Student: The target is a DUF4274 domain-containing protein from Bacteroidales: MENYPTEIQEAVKIMYEMRGNSEGMMTWKNFPLAKQIITLLDSIPNRSEHHTPYDKIFILNFIIDNISSSDTPRFTIEIMEKELALLKEVLPADLEEYNDPLTAEDIEEELQMWRDYIDTEHFSNEEWCRKYSHYMKFDPIERSEIWEEKYYEIESKIDAELMKEDMPRGLGFCFAYWSSKHKVLAEMGIEWQSPQEMNPGVVFD

The starting minibinder is: MEDFEDLRKNIIPYLKRLLLRRILSGYSGDLIFALRRLAKRIRRFTIDIEDDEVRVRVEFDDGDRFTIRFR

Co-folded model of the target and the binder:
């Protein structure tokens, strides 16, 4: 291991845990881990003898790859805004260890998509889906602040429900997941339509 | 070997593996976002429509391939 700051080494350990959660199809567990990584990154300068601003950008982008951006769009926007700010401090030498590094244009394109996603007053679901070529319909409540605020609680309760039935996370898991999600949301007073209900012409496995 | 360099060097293979797991689990909602984030590495994208099945084939610029099946 190189001489990275202790905080980056700790972040890397958390990133391996996030990878495990994602591979186990439990990305919701990564949400509090992502916050821990951000705290670690914020506790050190953007540049030192042993790390660069782009090292932070890579770690932040790894977070986005390992969370559910559609359930946490406001959090995703915060991360992307941090990435853009860091890019202003990046030097060409910082990129030598990275193959095909992110550009500001890459980040700005996705950031605009999520800004429009949370802008429910300007973009209906249909308008957003059309603008961004999103072929799967989804319940508009998923764009709301309350959905994002309750995301971790909802997923925790779904997981607890699935564990009662000992349901493996594999082929056909989505049906058990959606059934449990319906039950949990109903108990919380939330009406919600699953991807299957929103897309009756699509076959799911 | 669980260090930052390892994660950095293996990020693309990891993301491709994660995409495959999302396909196999039926979590189609995340599939579009995963494909979008890998889009600039896609060399060829083919849609095959058969009687009761749609297959989406993705070939990456390094030769890796995945097939996504919708029934």
């Amino acid at each position: 291991m190189e001489n990275y700051p202790t905080e980056i080494q700790e972040a890397v350990k958390i990133m391996y845990e996030m990878r495990g959660n994602s591979e186990g199809m439990m990305t919701w567990k990564n949400f509090p881990l992502a916050k821990q990584i951000i705290t670690l990154l914020d506790s050190i300068p953007n540049r030192s003898e042993h790390h660069t601003p782009y090292d932070k950008i890579f770690i932040l982008n790894f977070i986005i790859d390992n969370i559910s951006s559609s359930d946490t769009p406001r959090f995703t926007i915060e991360i992307m805004e941090k990435e853009l700010a860091l890019l202003k401090e990046v030097l060409p030498a910082d990129l030598e260890e990275y193959n095909d590094p992110l550009t500001a244009e890459d980040i700005e394109e996705e950031l605009q998509m999520w800004r429009d996603y949370i802008d429910t007053e300007h973009f209906s679901n249909e308008e957003w889906c059309r603008k961004y070529s999103h072929y799967m319909k989804f319940d508009p409540i998923e764009r709301s602040e309350i959905w994002e605020e309750k995301y971790y609680e909802i997923e925790s309760k779904i997981d607890a429900e699935l564990m009662k039935e000992d349901m493996p996370r594999g082929l056909g898991f989505c049906f058990a997941y959606w059934s449990s999600k319906h039950k949990v949301l109903a108990e919380m007073g939330i009406e919600w339509q699953s991807p299957q209900e929103m897309n009756p012409g699509v076959v799911f496995d | 070997m669980e260090d930052f360099e390892d994660l950095r060097k293996n990020i693309i293979p990891y993301l491709k593996r994660l995409l495959l797991r999302r396909i196999l689990s039926g979590y189609s909602g995340d599939l579009i976002f995963a494909l979008r984030r890998l889009a600039k590495r896609i060399r060829r994208f083919t849609i095959d429509i058969e009687d009761d099945e749609v297959r989406v084939r993705v070939e990456f610029d390094d030769g890796d391939r995945f097939t996504i099946r919708f029934r």

All structures and outcomes here are computational predictions, not assay results.

The first round is I11Y. What does it do?

Tutor: The binder's I11, in the first helix, rests against target F58 and F62. With tyrosine, predicted binding is reduced. Y11 keeps both contacts and hydrogen-bonds to target D65, but binder L7 loses target F62, perhaps displaced by the larger ring.

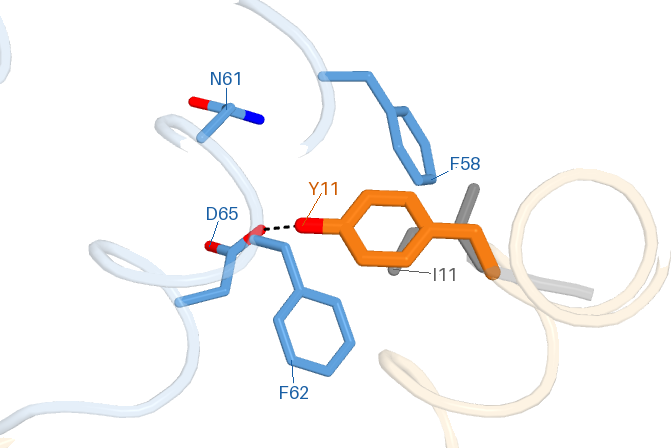
I11Y beside target F58, N61, F62 and D65, with the old side chain gray, the new one orange and target residues blue. These views use one predicted model apiece and draw its polar contacts as dashes; the discussion ignores those that don't recur across predictions.

Student: What about Y14K + L18H + R36G?

Tutor: Binder Y14 contacts target R19, E23 and F62 and hydrogen-bonds to N66. Binder L18 meets target S22, while binder R36 touches target M113 and bonds to Y132's backbone. The predicted loss is large, with no reliable binding pose. Stripping packing and hydrogen bonds from both helices may be too much, but no single substitution can be blamed.

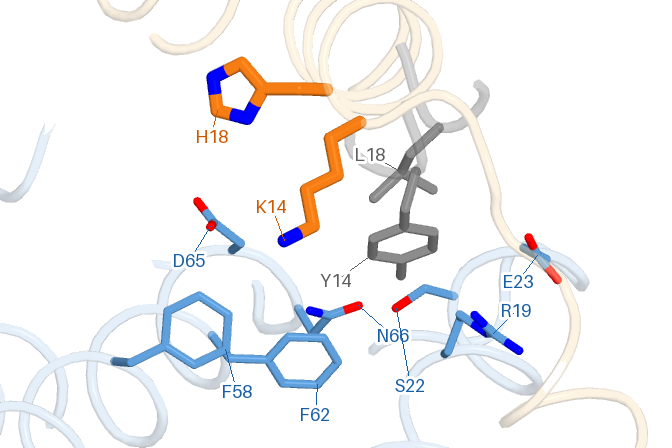
Y14K and L18H, overlaid on the earlier pose, near target R19, S22, E23, F62 and N66.

Student: And L19N?

Tutor: Binder L19, in the first helix, has no steady target contact. The modelled interface deteriorates. Asparagine makes none either, and binder D30 even gains a hydrogen bond to target S70, so contacts don't explain this. Leucine may support the helix better.

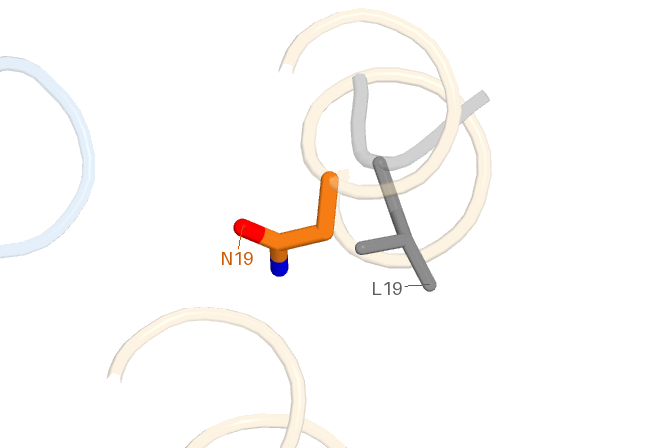
L19N, with no target residue close enough to draw.

Student: How does D52E fare?

Tutor: Binder D52 sits in a loop without lasting target contact. Predicted binding is essentially unchanged. Glutamate keeps the charge and also stays clear, though binder D30 again bonds to target S70.

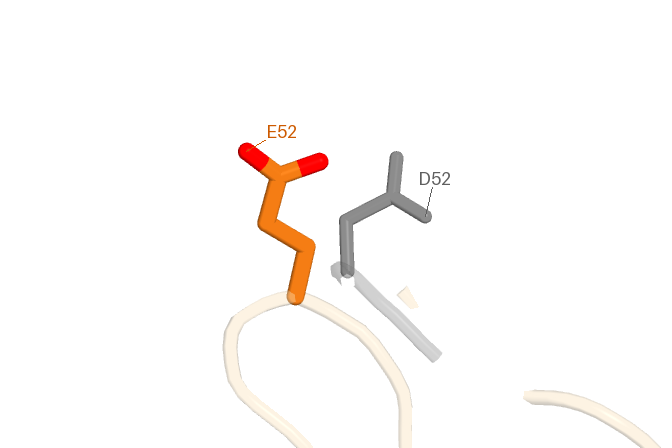
D52E, with no target residue within drawing range.

Student: What happens with E2Q?

Tutor: The binder's E2 lies against target Y16. The prediction holds about level. Glutamine makes the same contact, suggesting that the charge is dispensable.

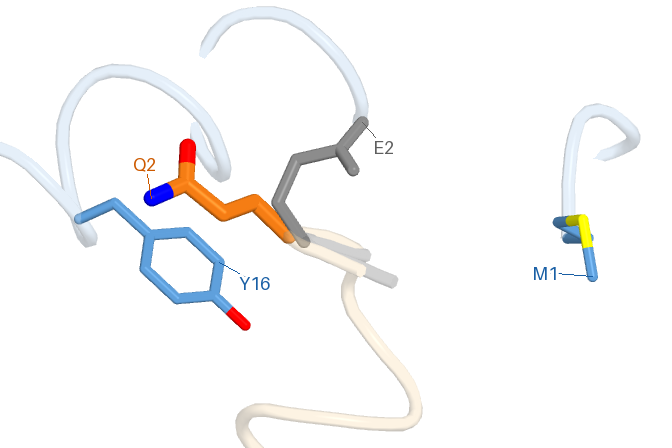
E2Q near target M1 and Y16.

Student: And L7K?

Tutor: Binder L7 nestles among target M15, Y16 and F62. Predicted binding is sharply reduced, and the model finds no convincing placement. Burying a charge among these hydrophobic side chains is probably costly.

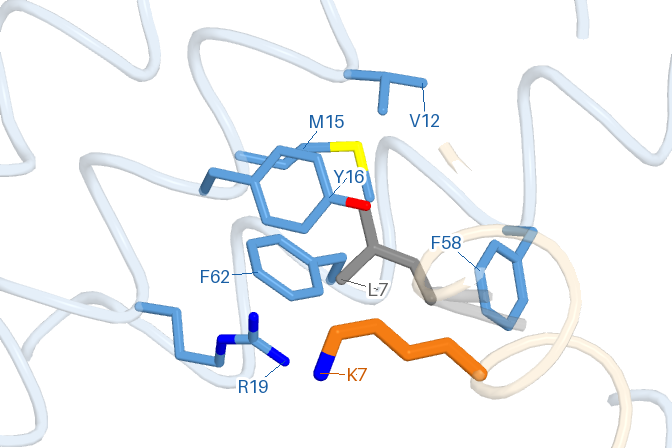
L7K among target V12, M15, Y16, R19, F58 and F62.

Student: What does F33S do?

Tutor: Binder F33, in the second helix, contacts target S70, M113, W114, W128 and H134. This is a predicted loss. Serine only grazes target I64, binder I32 loses target Y135, and binder R36 loses its bond to target Y132. Serine seems too small to fill this largely hydrophobic pocket.

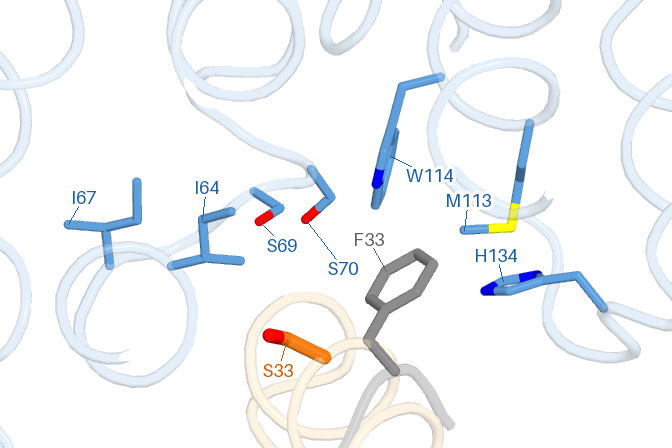
F33S with target I64, S70, M113, W114 and H134.

Student: What about I11Y + S25D + F45R?

Tutor: Binder I11 rests on target F58 and F62, binder S25 brushes target M25, G170 and G172 to C174, and binder F45 has no steady partner. The modelled interface improves, making this the incumbent. Y11 again bonds to target D65, while D25 touches target M25 and forms a salt bridge with R169. R45 stays unengaged. Elsewhere, binder D30 bonds to the backbone of target S69 and S70, though binder Y14 loses target F62.

Since I11Y alone was a predicted loss, the benefit presumably needs one or both of its companions. The salt bridge is plausible, but nothing isolates it.

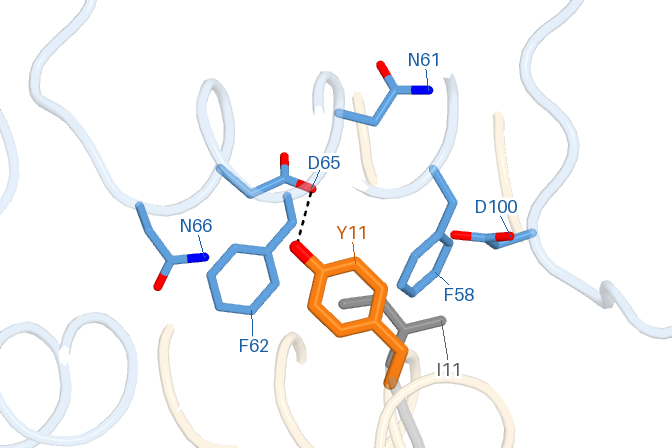
I11Y beside target F58, N61, F62, D65, N66 and D100.

Student: How about R21Q on that incumbent?

Tutor: Binder R21 touches target M25 and hydrogen-bonds to E23's backbone. There is no clear predicted gain or loss. Glutamine preserves both interactions, so a neutral donor apparently suffices.

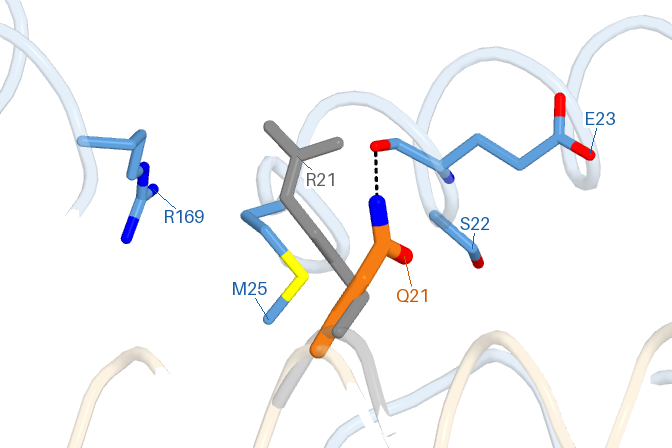
R21Q near target S22, E23, M25 and R169.

Student: And D30S?

Tutor: Binder D30, in the loop before the second helix, touches target S68 and hydrogen-bonds to the S69 and S70 backbone and S70's side chain. The modelled interface deteriorates greatly. Serine holds no steady contact, and binder F33 loses target I64, S69 and E110. The carboxylate probably anchors this region by accepting several bonds, which a short hydroxyl cannot match.

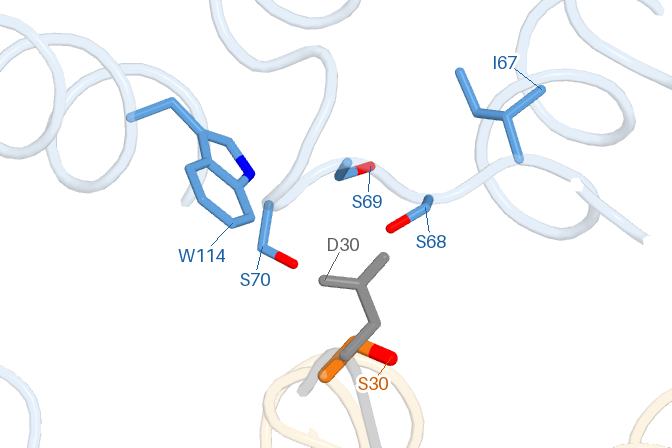
D30S beside target I67, S68, S69, S70 and W114.

Student: What comes of I32M?

Tutor: Binder I32 only skims target H134 and Y135. Predicted binding stays about the same. Methionine finds no stable contact, but there was probably little to lose.

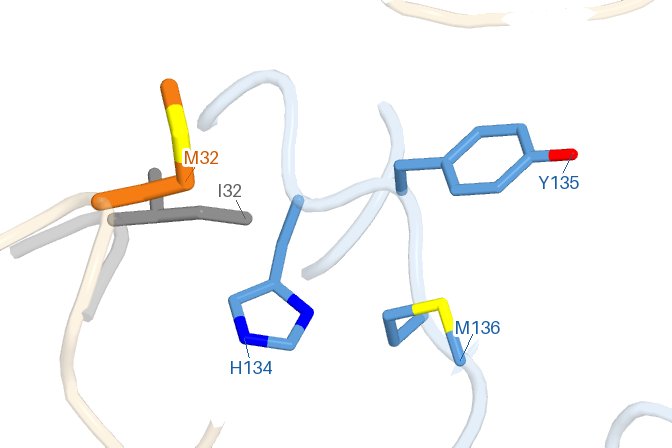
I32M near target H134, Y135 and M136.

Student: And F33Q?

Tutor: In the incumbent, binder F33 contacts target I64, S69, M80, E110, M113 and W114. Predicted binding is reduced. Glutamine retains only W114, and a new salt bridge from binder K40 to target D106 evidently fails to compensate. As with serine, a polar side chain seems a poor replacement for the ring.

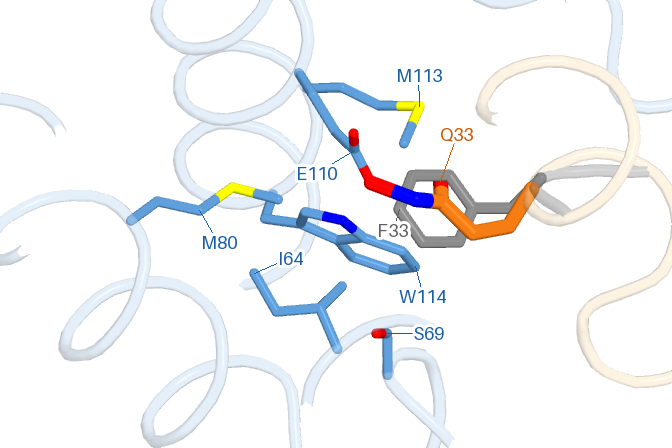
F33Q among target I64, S69, M80, E110, M113 and W114.

Student: What does R17H do?

Tutor: Binder R17 forms a salt bridge with target E23, while lying near the like-charged R19. The result is a large predicted loss. Histidine, shorter and mostly neutral, scarcely reaches E23, suggesting that the bridge outweighs the repulsion.

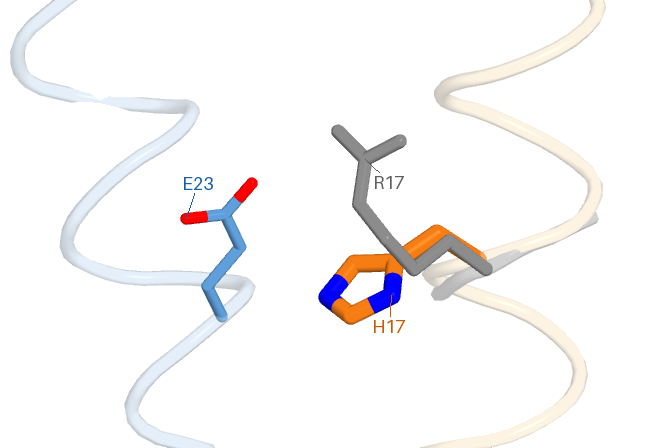
R17H beside target E23.

Student: How does P13D fare?

Tutor: Binder P13 lies within the first helix, without a steady target contact. Here there is a predicted gain, and the variant becomes the incumbent. Aspartate has no partner either, but binder E5 gains target E2 and a hydrogen bond to Y4, while binder R8 trades target Y98 for D55. Removing proline restores a backbone hydrogen-bond donor, which may let the helix settle better.

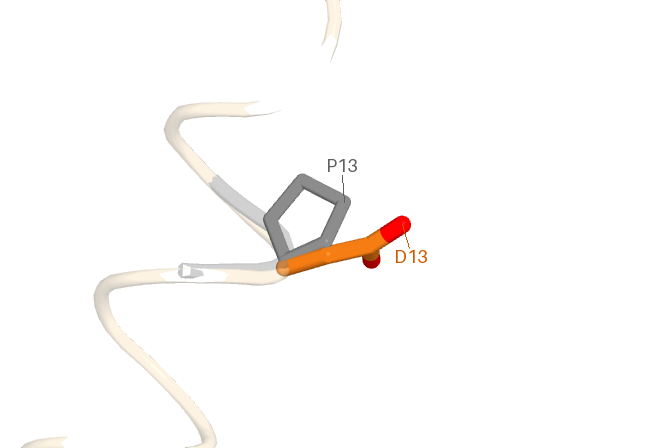
P13D, with no target residue near enough to show.

Student: What about K9E + I32D + F33S?

Tutor: Binder K9 touches target Y98, binder I32 touches target Y135, and binder F33 fills its pocket by target M113 and W114. Predicted binding is greatly reduced. E9 loses contact, D32 hydrogen-bonds to target H134, and S33 only brushes target S69 and W114. Losing the ring probably contributes, given round seven, but the individual effects cannot be separated.

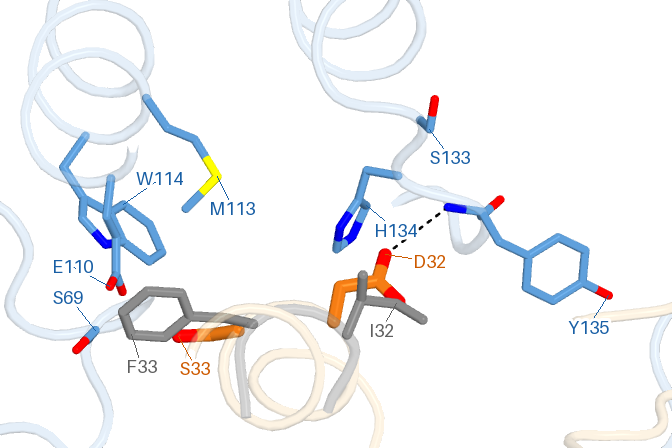
F33S and I32D near target S69, M113, W114, H134 and Y135.

Student: And L19N on the current incumbent?

Tutor: Binder L19 still has no lasting target contact. The predicted loss is large this time. Asparagine remains unengaged, while the binder E5 and R8 contacts gained with P13D disappear and R8 turns to target E97. Both rounds fit an indirect role for leucine in supporting the fold.

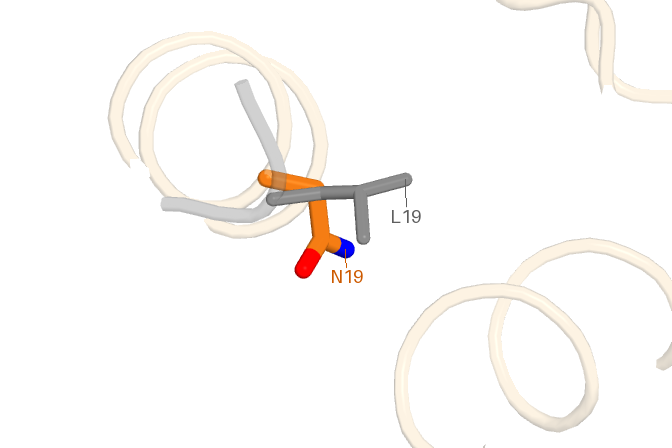
L19N, without any target residue in drawing range.

Student: What happens with R44K?

Tutor: Binder R44, in a loop, touches target P101 and T103 and forms a salt bridge with D106. Predicted binding is effectively unchanged. Lysine keeps none of these contacts, while binder R36 gains a bond to target S133's backbone. This bridge appears expendable.

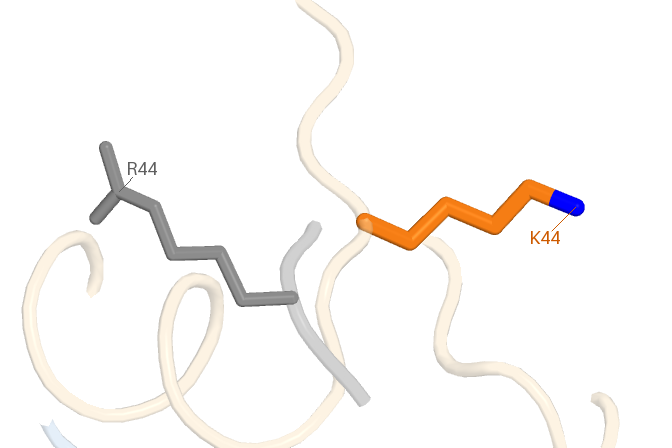
R44K, with the old binder overlaid on the new pose and no target residue close enough to draw.

Student: And G63D?

Tutor: Binder G63 is a loop residue with no steady target partner. Predicted binding is improved, so this becomes the incumbent. D63's backbone hydrogen-bonds to target S133, and binder R36 bonds to that residue's backbone. Binder F33 shifts from target I64 and S69 toward W128 and H134. Since D63 bonds through its backbone, aspartate may help by shaping the loop.

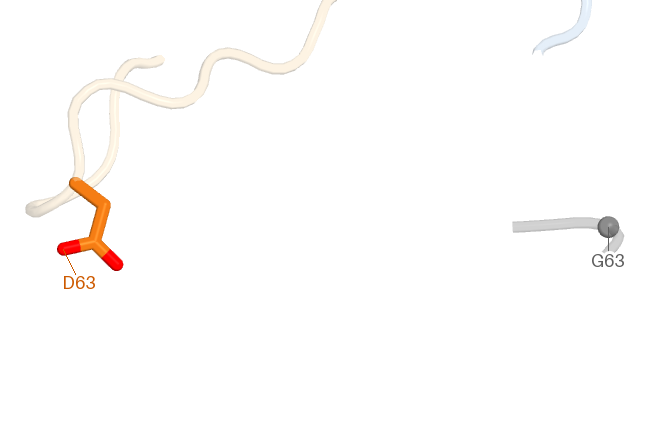
G63D, with the old binder laid onto the new pose and no target residue close enough to show.

Student: Which design is best overall?

Tutor: That one, carrying I11Y + P13D + S25D + F45R + G63D. Its predicted binding is greatly improved over the start, and its interface is modelled with confidence. Its sequence is: MEDFEDLRKNYIDYLKRLLLRRILDGYSGDLIFALRRLAKRIRRRTIDIEDDEVRVRVEFDDDDRFTIRFR

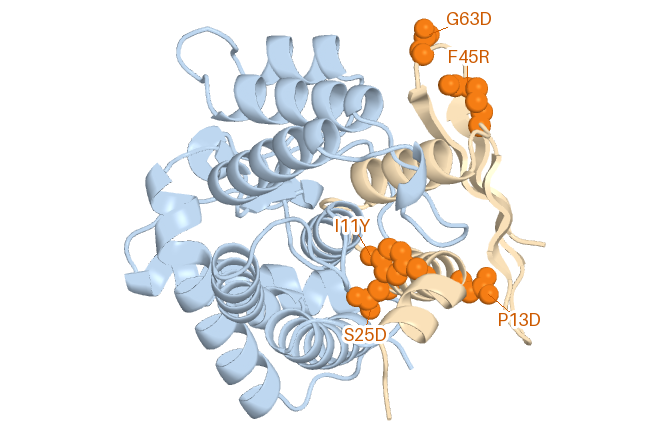
The final complex, with the target pale blue, the binder pale orange and side chains differing from the start as orange spheres.

Student: What does this target want from a binder?

Tutor: The predictions favor two hydrophobic anchors. One is binder L7 against target M15, Y16 and F62, flanked by binder F4 and Y11 on target F58. The other is a large ring at binder position 33, against target M113, W114, W128 and H134.

Around them, the predictions favor a carboxylate at binder position 30 for target S68 to S70. Arginine is preferred to histidine at binder position 17, although its bridge to target E23 is not evident in the final model. Binder D25 pairs with target R169, and binder R37, K40, R41 and R43 meet the target's acidic patch of D65, D100, D106, E109 and E110, though none of these is tested alone.

Away from direct contact, the predictions favor leucine at binder position 19 and aspartate over proline at 13, along with aspartate over glycine in the loop at 63. Binder positions 2, 21, 32, 44 and 52 tolerate the conservative or polar replacements tried singly. The changes to avoid are a charge at 7, small or polar side chains at 33, serine at 30, asparagine at 19, and replacing Y14, L18 and R36 together as in round two.